Editing an antibody Fv against a Pontibacterium (2Fe-2S)-binding protein

The target, a (2Fe-2S)-binding protein from Pontibacterium or possibly one domain of it: MTTSSPETAVNKAPIDKAVCICKKVRTNEFMAKITEHKAFTVDEARDVTGANTGCGACYETVEMLVAKAKAQSIA

The starting antibody Fv: VH: EVQLQQSGAELVKPGASVKLSCTASGFTFRDSFIHWVKQRPEQGLEWIGRIDPANGNTKYDPKFQGKATITADTSSNAAYLQLSSLTSEDTAVYFCARITERYSYWGQGTLVTVSS VL: DIVLTQSPASLAVSLGQRATISCRASESIDDGDDALMHWYQQKPGQPPKLLIYRASYLSSGIPTRFSGSGSRTDFTLTINPVEADDVATYYCQQLADKSDAFGGGTKLEIK

The predicted pose of the binder on its target:
Amino acid sequence: MTTSSPETAVNKAPIDKAVCICKKVRTNEFMAKITEHKAFTVDEARDVTGANTGCGACYETVEMLVAKAKAQSIA
Amino acid sequence: EVQLQQSGAELVKPGASVKLSCTASGFTFRDSFIHWVKQRPEQGLEWIGRIDPANGNTKYDPKFQGKATITADTSSNAAYLQLSSLTSEDTAVYFCARITERYSYWGQGTLVTVSS
Amino acid sequence: DIVLTQSPASLAVSLGQRATISCRASESIDDGDDALMHWYQQKPGQPPKLLIYRASYLSSGIPTRFSGSGSRTDFTLTINPVEADDVATYYCQQLADKSDAFGGGTKLEIK
């Protein structure tokens, strides 16, 4: 149970990387909020997380994670 | 494919205004920020500002406050740059660009020449 | 507002040698995350072309002789080996929530 290290605490993100560097939104927070609010479009994810509302740099990451969360919600 | 098609060259007189267009295709326009960049003849790149088309929010370099106005129209997938009170200092090529953490797509540029 | 200072303003390098271009930010830009620092190549009459994104990642289709490195305030573009096609002006760019910035540019010539 305590065998997890920072590298294994989260699926593919052992360090909680920023989804959005400009707005300092982290991957774990992002995924939790969009899953909780069922925000499965880029527009909805922006509204509930603030990601991709600053400099627009993180669009591709937001799009990918939204699609991943949507696919997981169906399964 | 991502494309940014800019309007044609402009020859204008000092004191006038000009509005340049940048029409996007190949991506979801409302989800992507559009930047405008100035380049005077044989000079470097100067960031003018950017717009979030989803809500119309803009940011400008302080040097261009009052000079430049950036707008977007999601129904036509176009961003616009309006330059006011033109002087010879405004003679430049103006680029629009879609810039993200991984990609950078640029229009071909629009030459604005301010001549008496 | 972040100011990017590129050096040198111009650089002459023999074919096959190494070119090194510096970009220094007036304040740290990688606050614990990847730096949103891009490098561009621009040839006369053309728009800029992305070479390196987020300081060190090679853009699609760019030869591996281009590389980027650096963190915090100091960033470097390296071209090794330099080829004739590399005659161009090179710019660094930083993206931030507040505003964006470009460096002043570095002209590369073949000696």

The site centered on a target loop, N52 to C58, flanked by helical stretches carrying I21 and C22; V42, D43 and R46; and Y59 to T61. Here H: and L: mark the binder's heavy and light chains, target residues have no prefix, and numbering is sequential along each chain. Every structure and outcome came from computer prediction, not measurement.

Variant 1. The edits were L to I at position L:36, in CDR-L1, and A to I at position L:96, in CDR-L3. The leucine had packed against I21 and A57, while the alanine grazed C22 and C55. The variant scored below the starting design. L:I36 kept only I21, which L:I96 merely brushed, so the branched side chains may have fitted less well.

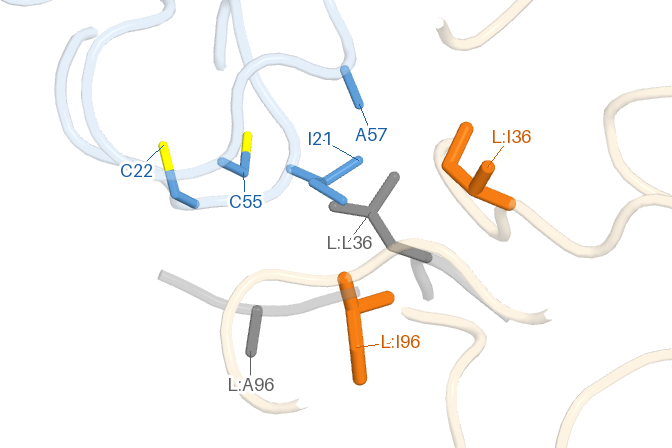
The edits at L:36 and L:96 near I21, C22, C55 and A57, with old side chains gray, new ones orange and target residues blue. Each close-up shows one of several predicted models, with close polar atoms joined by dashes; the discussion ignores those that don't recur across predictions.

Variant 2. Next came E to W at position H:101, in CDR-H3, and A to M at position L:96. The glutamate had rested on A57 and C58 near the like-charged E60, hydrogen bonding to T61 and, backbone to backbone, to A57; the alanine had skimmed C22 and C55. The calculation strongly disfavored the pair. The tryptophan reached V19, C20 and I21 but lost the T61 bond, and the methionine only grazed I21. Added bulk may have disturbed neighboring contacts.

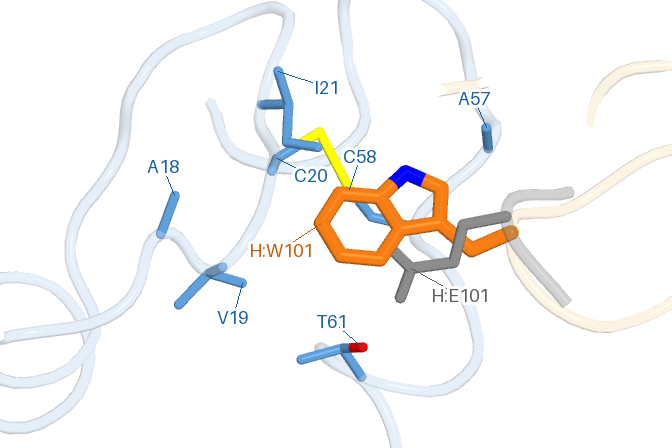
E to W at position H:101, with V19 to I21, A57, C58 and T61.

Variant 3. This combined A to S at position H:54, in CDR-H2, with R to S at position H:98, in CDR-H3. The alanine had just reached R46, and the arginine had formed a salt bridge with E60. The result scored far below the starting design. No reliable pose emerged, so blaming the missing bridge remained a guess.

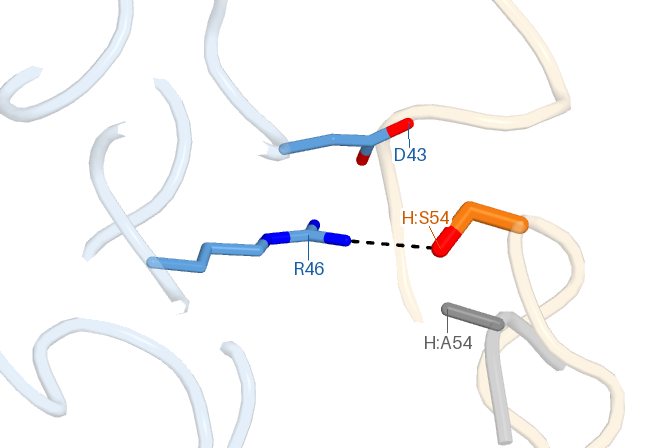
A to S at position H:54, beside D43 and R46.

Variant 4. Two rings were replaced: F to H at position H:33, in CDR-H1, and Y to K at position H:103, in CDR-H3. The phenylalanine had covered T53 through G56, and the tyrosine had leaned on E60. This variant was expected to be a weaker binder. The histidine hydrogen bonded to the G54 and C55 backbone but covered less of the loop, and the lysine hardly met E60. Lost packing probably outweighed the new bonds.

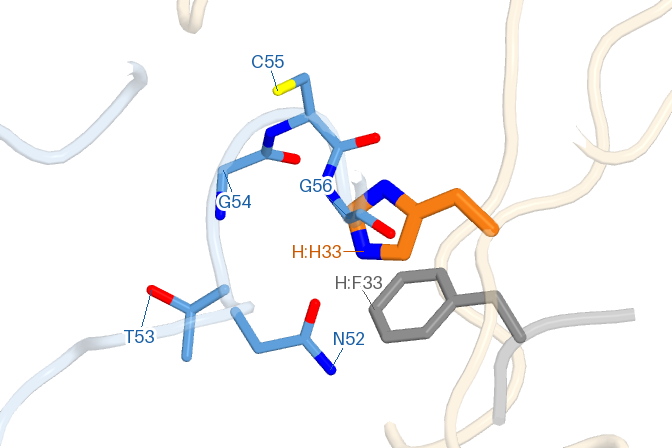
F to H at position H:33, against N52 to G56.

Variant 5. A single edit, E to L at position H:101, replaced the glutamate that lay on A57 and C58 and bonded to T61. It underperformed in silico. Leucine preserved the packing and the backbone bond to A57 but could not bond to T61, suggesting that this bond was worth the glutamate's closeness to E60.

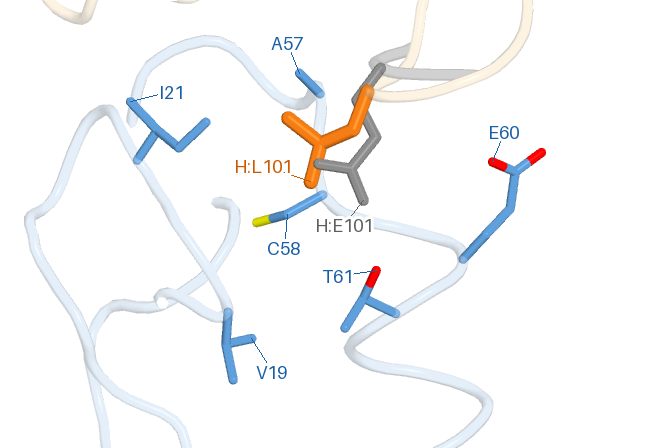
E to L at position H:101, near A57, C58, E60 and T61.

Variant 6. The edit was D to H at position L:97, in CDR-L3, where aspartate had touched C22 and K23 and paired with the K23 charge. It was predicted to diminish binding. Histidine found no lasting contact, and the likely cost was giving up those interactions with nothing in their place.

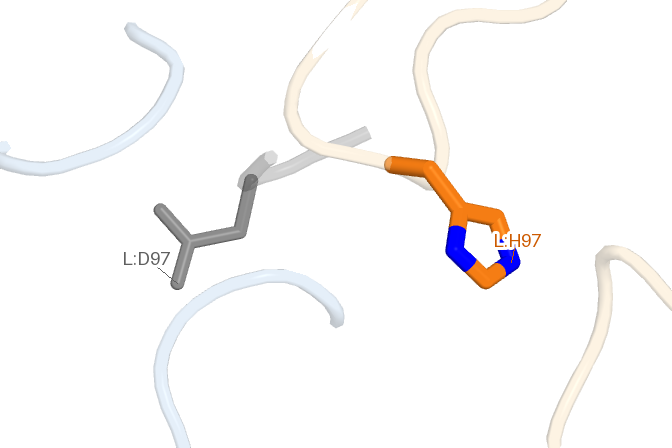
D to H at position L:97, with the old binder overlaid on the new pose and no target residue near enough to draw.

Variant 7. Here R to K at position H:30, in CDR-H1, accompanied D to S at position L:97. The old residues had made salt bridges to D43 and K23, respectively. The pair scored below the starting design. Lysine retained the D43 bridge while serine only brushed C55, making the poorly engaged L:97 the likelier culprit.

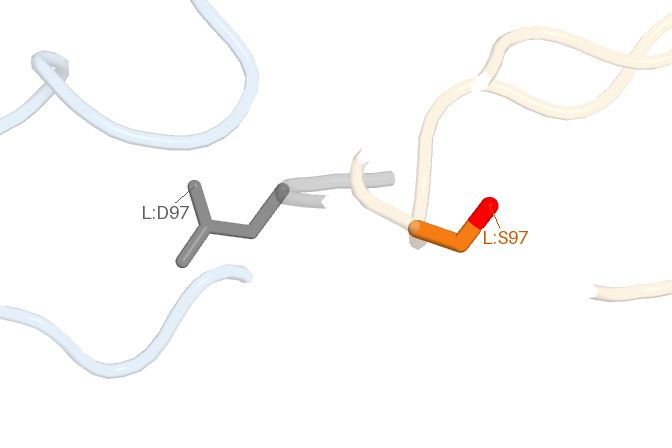
D to S at position L:97, with the old binder overlaid on the new pose and no target residue in range.

Variant 8. The edits were D to E at position H:52, in CDR-H2, and R to T at position H:102, in CDR-H3. The aspartate had formed a salt bridge with R46; the arginine had grazed E60. A much weaker binder was expected. The pose was too uncertain to read, so contacts could not explain why.

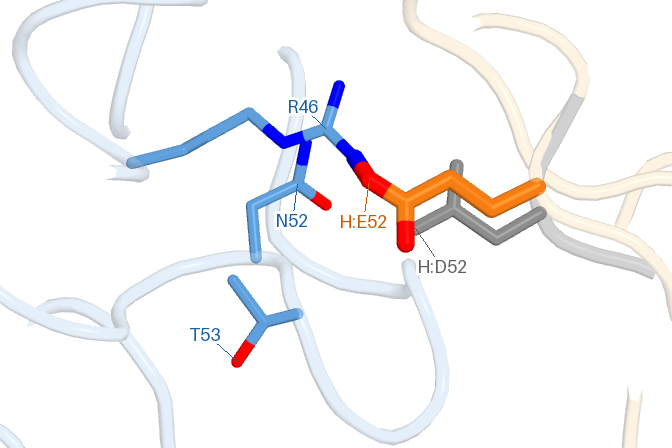
D to E at position H:52, near R46, N52 and T53.

Variant 9. This joined Y to W at position H:103, which had rested on E60, with D to S at position L:33, in CDR-L1, which had touched I21 and bridged to R26. The calculation disfavored it. Tryptophan still lay against E60, but serine lost hold of the target and the bridge from L:D97 to K23 disappeared. A looser light chain may have been responsible.

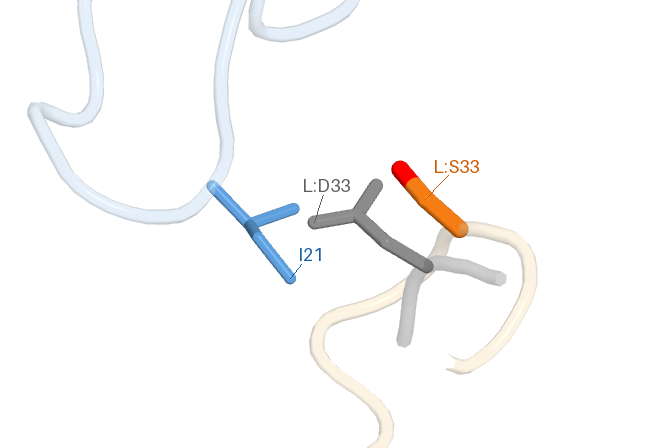
D to S at position L:33, beside I21.

Variant 10. Two aspartates changed: D to K at position L:34, in CDR-L1, and D to I at position L:97. The first had scarcely reached I21; the second had touched C22 and bridged to K23. The variant outperformed the starting design in silico, and both edits were carried forward. Lysine packed against I21 and hydrogen bonded to T61 and the V19 backbone, while isoleucine settled on C22 and G54. Together these contacts apparently more than repaid the lost bridges to K23 and, from L:D33, to R26.

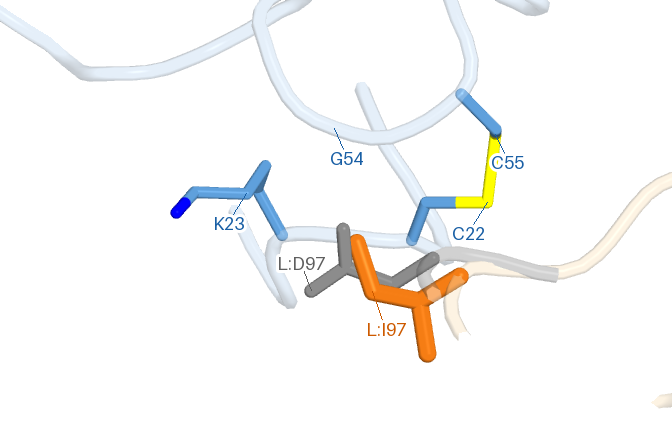
D to I at position L:97, with C22, K23, G54 and C55.

Variant 11. The edit was T to G at position H:100, in CDR-H3, where threonine had packed against E60 and hydrogen bonded to it. This scored below the best design so far. Glycine only skimmed A57 and Y59. Removing the side chain probably cost a grip on E60 and may have loosened the loop.

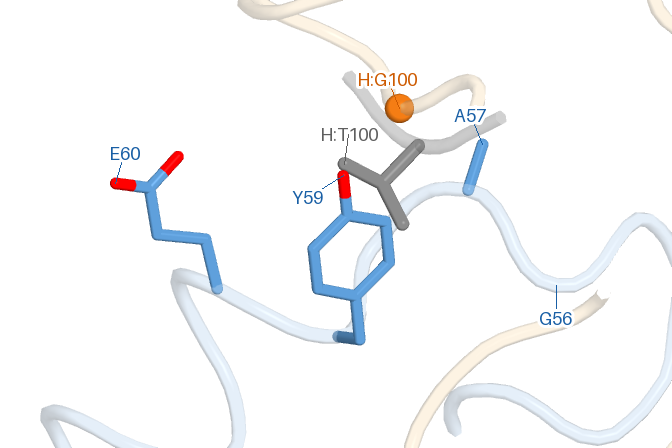
T to G at position H:100, near G56, A57, Y59 and E60.

Variant 12. This paired R to S at position H:30 with Y to H at position H:103. The arginine had bridged to D43 and made a backbone hydrogen bond with R46; the tyrosine had lain against E60. The edits were predicted to diminish binding sharply. Histidine hydrogen bonded to E60, but serine barely reached D43 or R46, and neighboring H:D31 lost contacts with both. That helix may have lost an anchor.

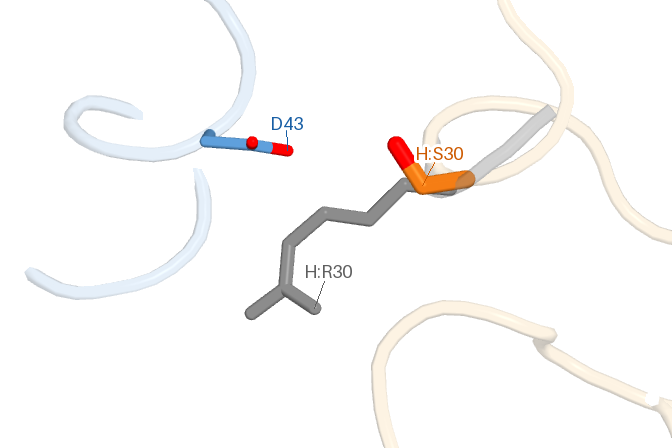
R to S at position H:30, beside D43.

Variant 13. Next were S to Y at position H:32, in CDR-H1, and D to N at position H:52. The serine had brushed Y59, and the aspartate had paired with R46. The variant underperformed in silico. Tyrosine packed against Y59, but asparagine only grazed T53, and H:D31 slipped off V42 and D43. The new packing apparently could not cover those losses and the broken salt bridge.

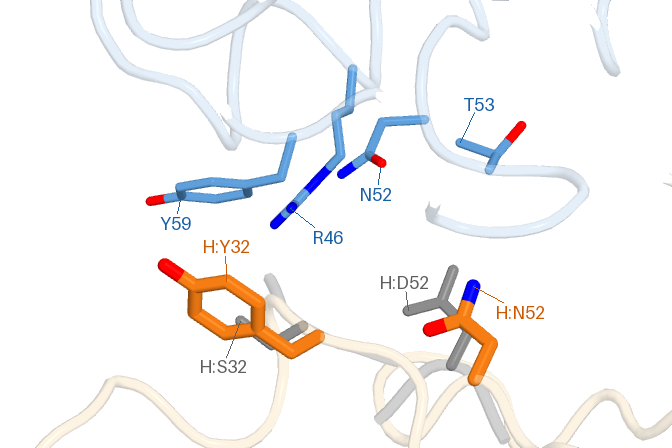
The edits at H:32 and H:52, with R46, N52, T53 and Y59.

Variant 14. The edit was D to N at position H:31, in CDR-H1. The aspartate had touched V42, D43 and Y59, bridged to R46 and made a backbone bond with N52, with its negative charge close to that of D43. The change was predicted to boost binding and was kept. Asparagine retained only the packing on V42 and Y59, so relief from repulsion was the likely benefit.

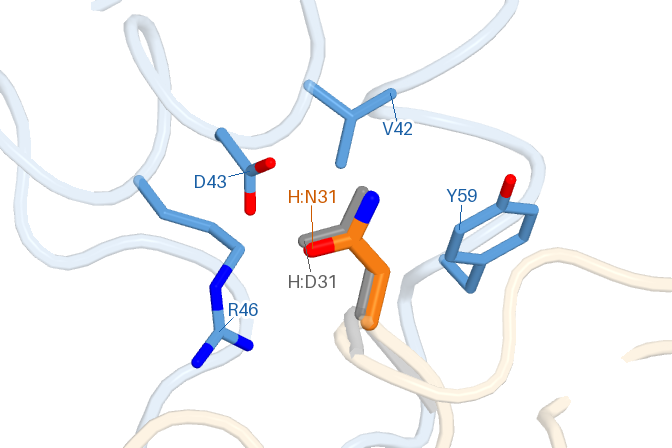
D to N at position H:31, among V42, D43, R46 and Y59.

Variant 15. This combined A to K at position H:54, which had grazed R46, with I to Y at position L:29, in CDR-L1, which had made no consistent contact. It scored above the best design so far, and both edits stayed. Despite the nearby positive R46, lysine bridged to D43 and D47 and bonded to the D43 backbone, while H:N31 gained hydrogen bonds to D43 and R46. Tyrosine just brushed I21. Charge matching was the plausible explanation, though neither edit was tested alone.

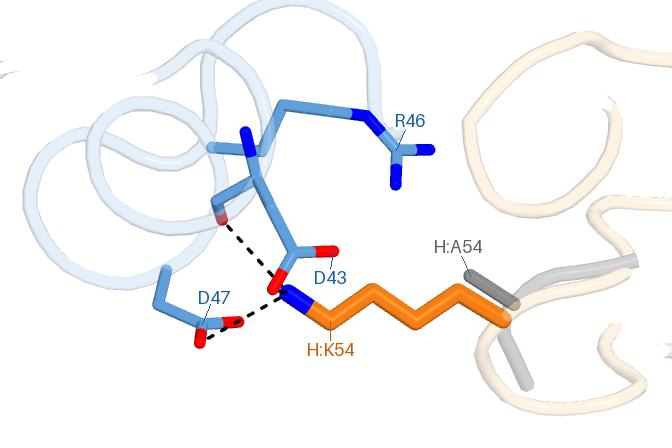
A to K at position H:54, with D43, R46 and D47.

Variant 16. The edits were R to L at position H:98 and Y to D at position H:103. Both old residues had met E60, one by salt bridge and one by packing. The calculation disfavored the pair. Leucine made no stable contact, and aspartate set a negative charge beside E60, probably trading attraction for repulsion.

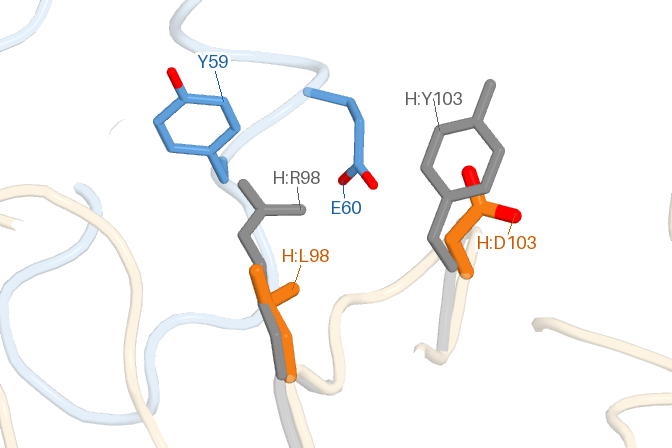
The edits at H:98 and H:103, near Y59 and E60.

Variant 17. The edit was E to Y at position H:101, again replacing the residue that lay on A57 and C58 and bonded to T61. A weaker binder was expected. Tyrosine packed on I21 and bonded to its backbone, but the T61 bond vanished and L:K34 lost V19 and I21. The ring may have competed with that lysine for space.

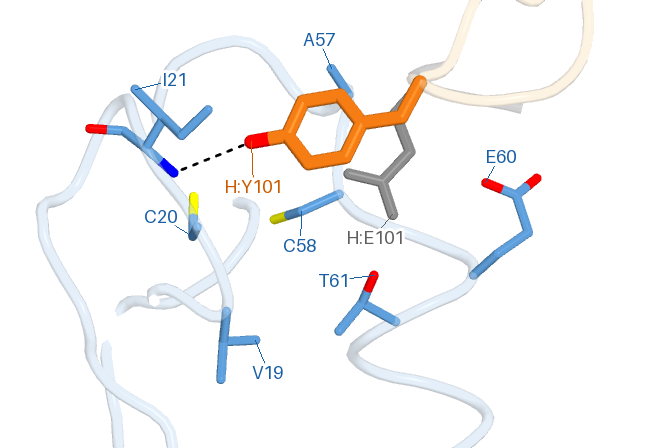
E to Y at position H:101, with V19 to I21, A57, C58, E60 and T61.

The overall best was variant 15, carrying H:N31, H:K54, L:Y29, L:K34 and L:I97. It scored far above the starting design, with a confidently predicted interface.

Its sequence was: VH: EVQLQQSGAELVKPGASVKLSCTASGFTFRNSFIHWVKQRPEQGLEWIGRIDPKNGNTKYDPKFQGKATITADTSSNAAYLQLSSLTSEDTAVYFCARITERYSYWGQGTLVTVSS VL: DIVLTQSPASLAVSLGQRATISCRASESYDDGDKALMHWYQQKPGQPPKLLIYRASYLSSGIPTRFSGSGSRTDFTLTINPVEADDVATYYCQQLAIKSDAFGGGTKLEIK

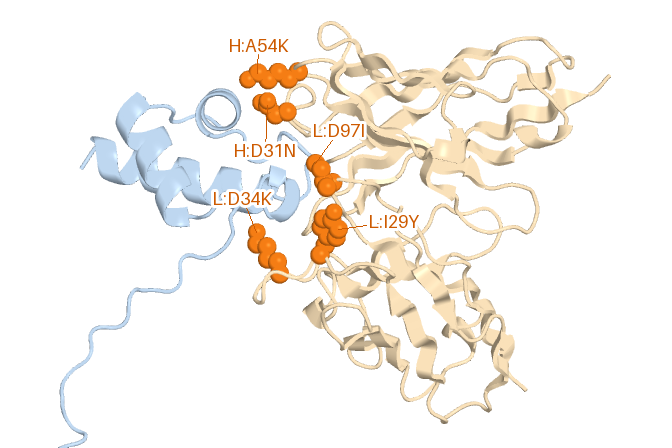
The final complex, with the target pale blue, the binder pale orange and side chains that differ from the start as orange spheres.

What did this target want? Around D43 and D47, the predictions favored positive side chains at H:30 and H:54 and a neutral amide at H:31, with H:D52 answering R46. The central loop suited an aromatic H:F33, alongside H:R50 bonding to the G54 backbone. E60 was held by positive H:R98, the hydroxyl-bearing H:T100 and the ring of H:Y103. At H:101, glutamate's bond to T61 seemed preferable to hydrophobic bulk. On the light chain, the favored combination was a long hydrogen-bond donor at L:34, leucine at L:36 and a hydrophobic L:97 against C22.

Many of these preferences rested on paired edits and remained inferences. The predictions argued against acids at H:31 or H:103, against leaving L:97 without a partner, and against stripping away the side chains that held D43, R46 and E60.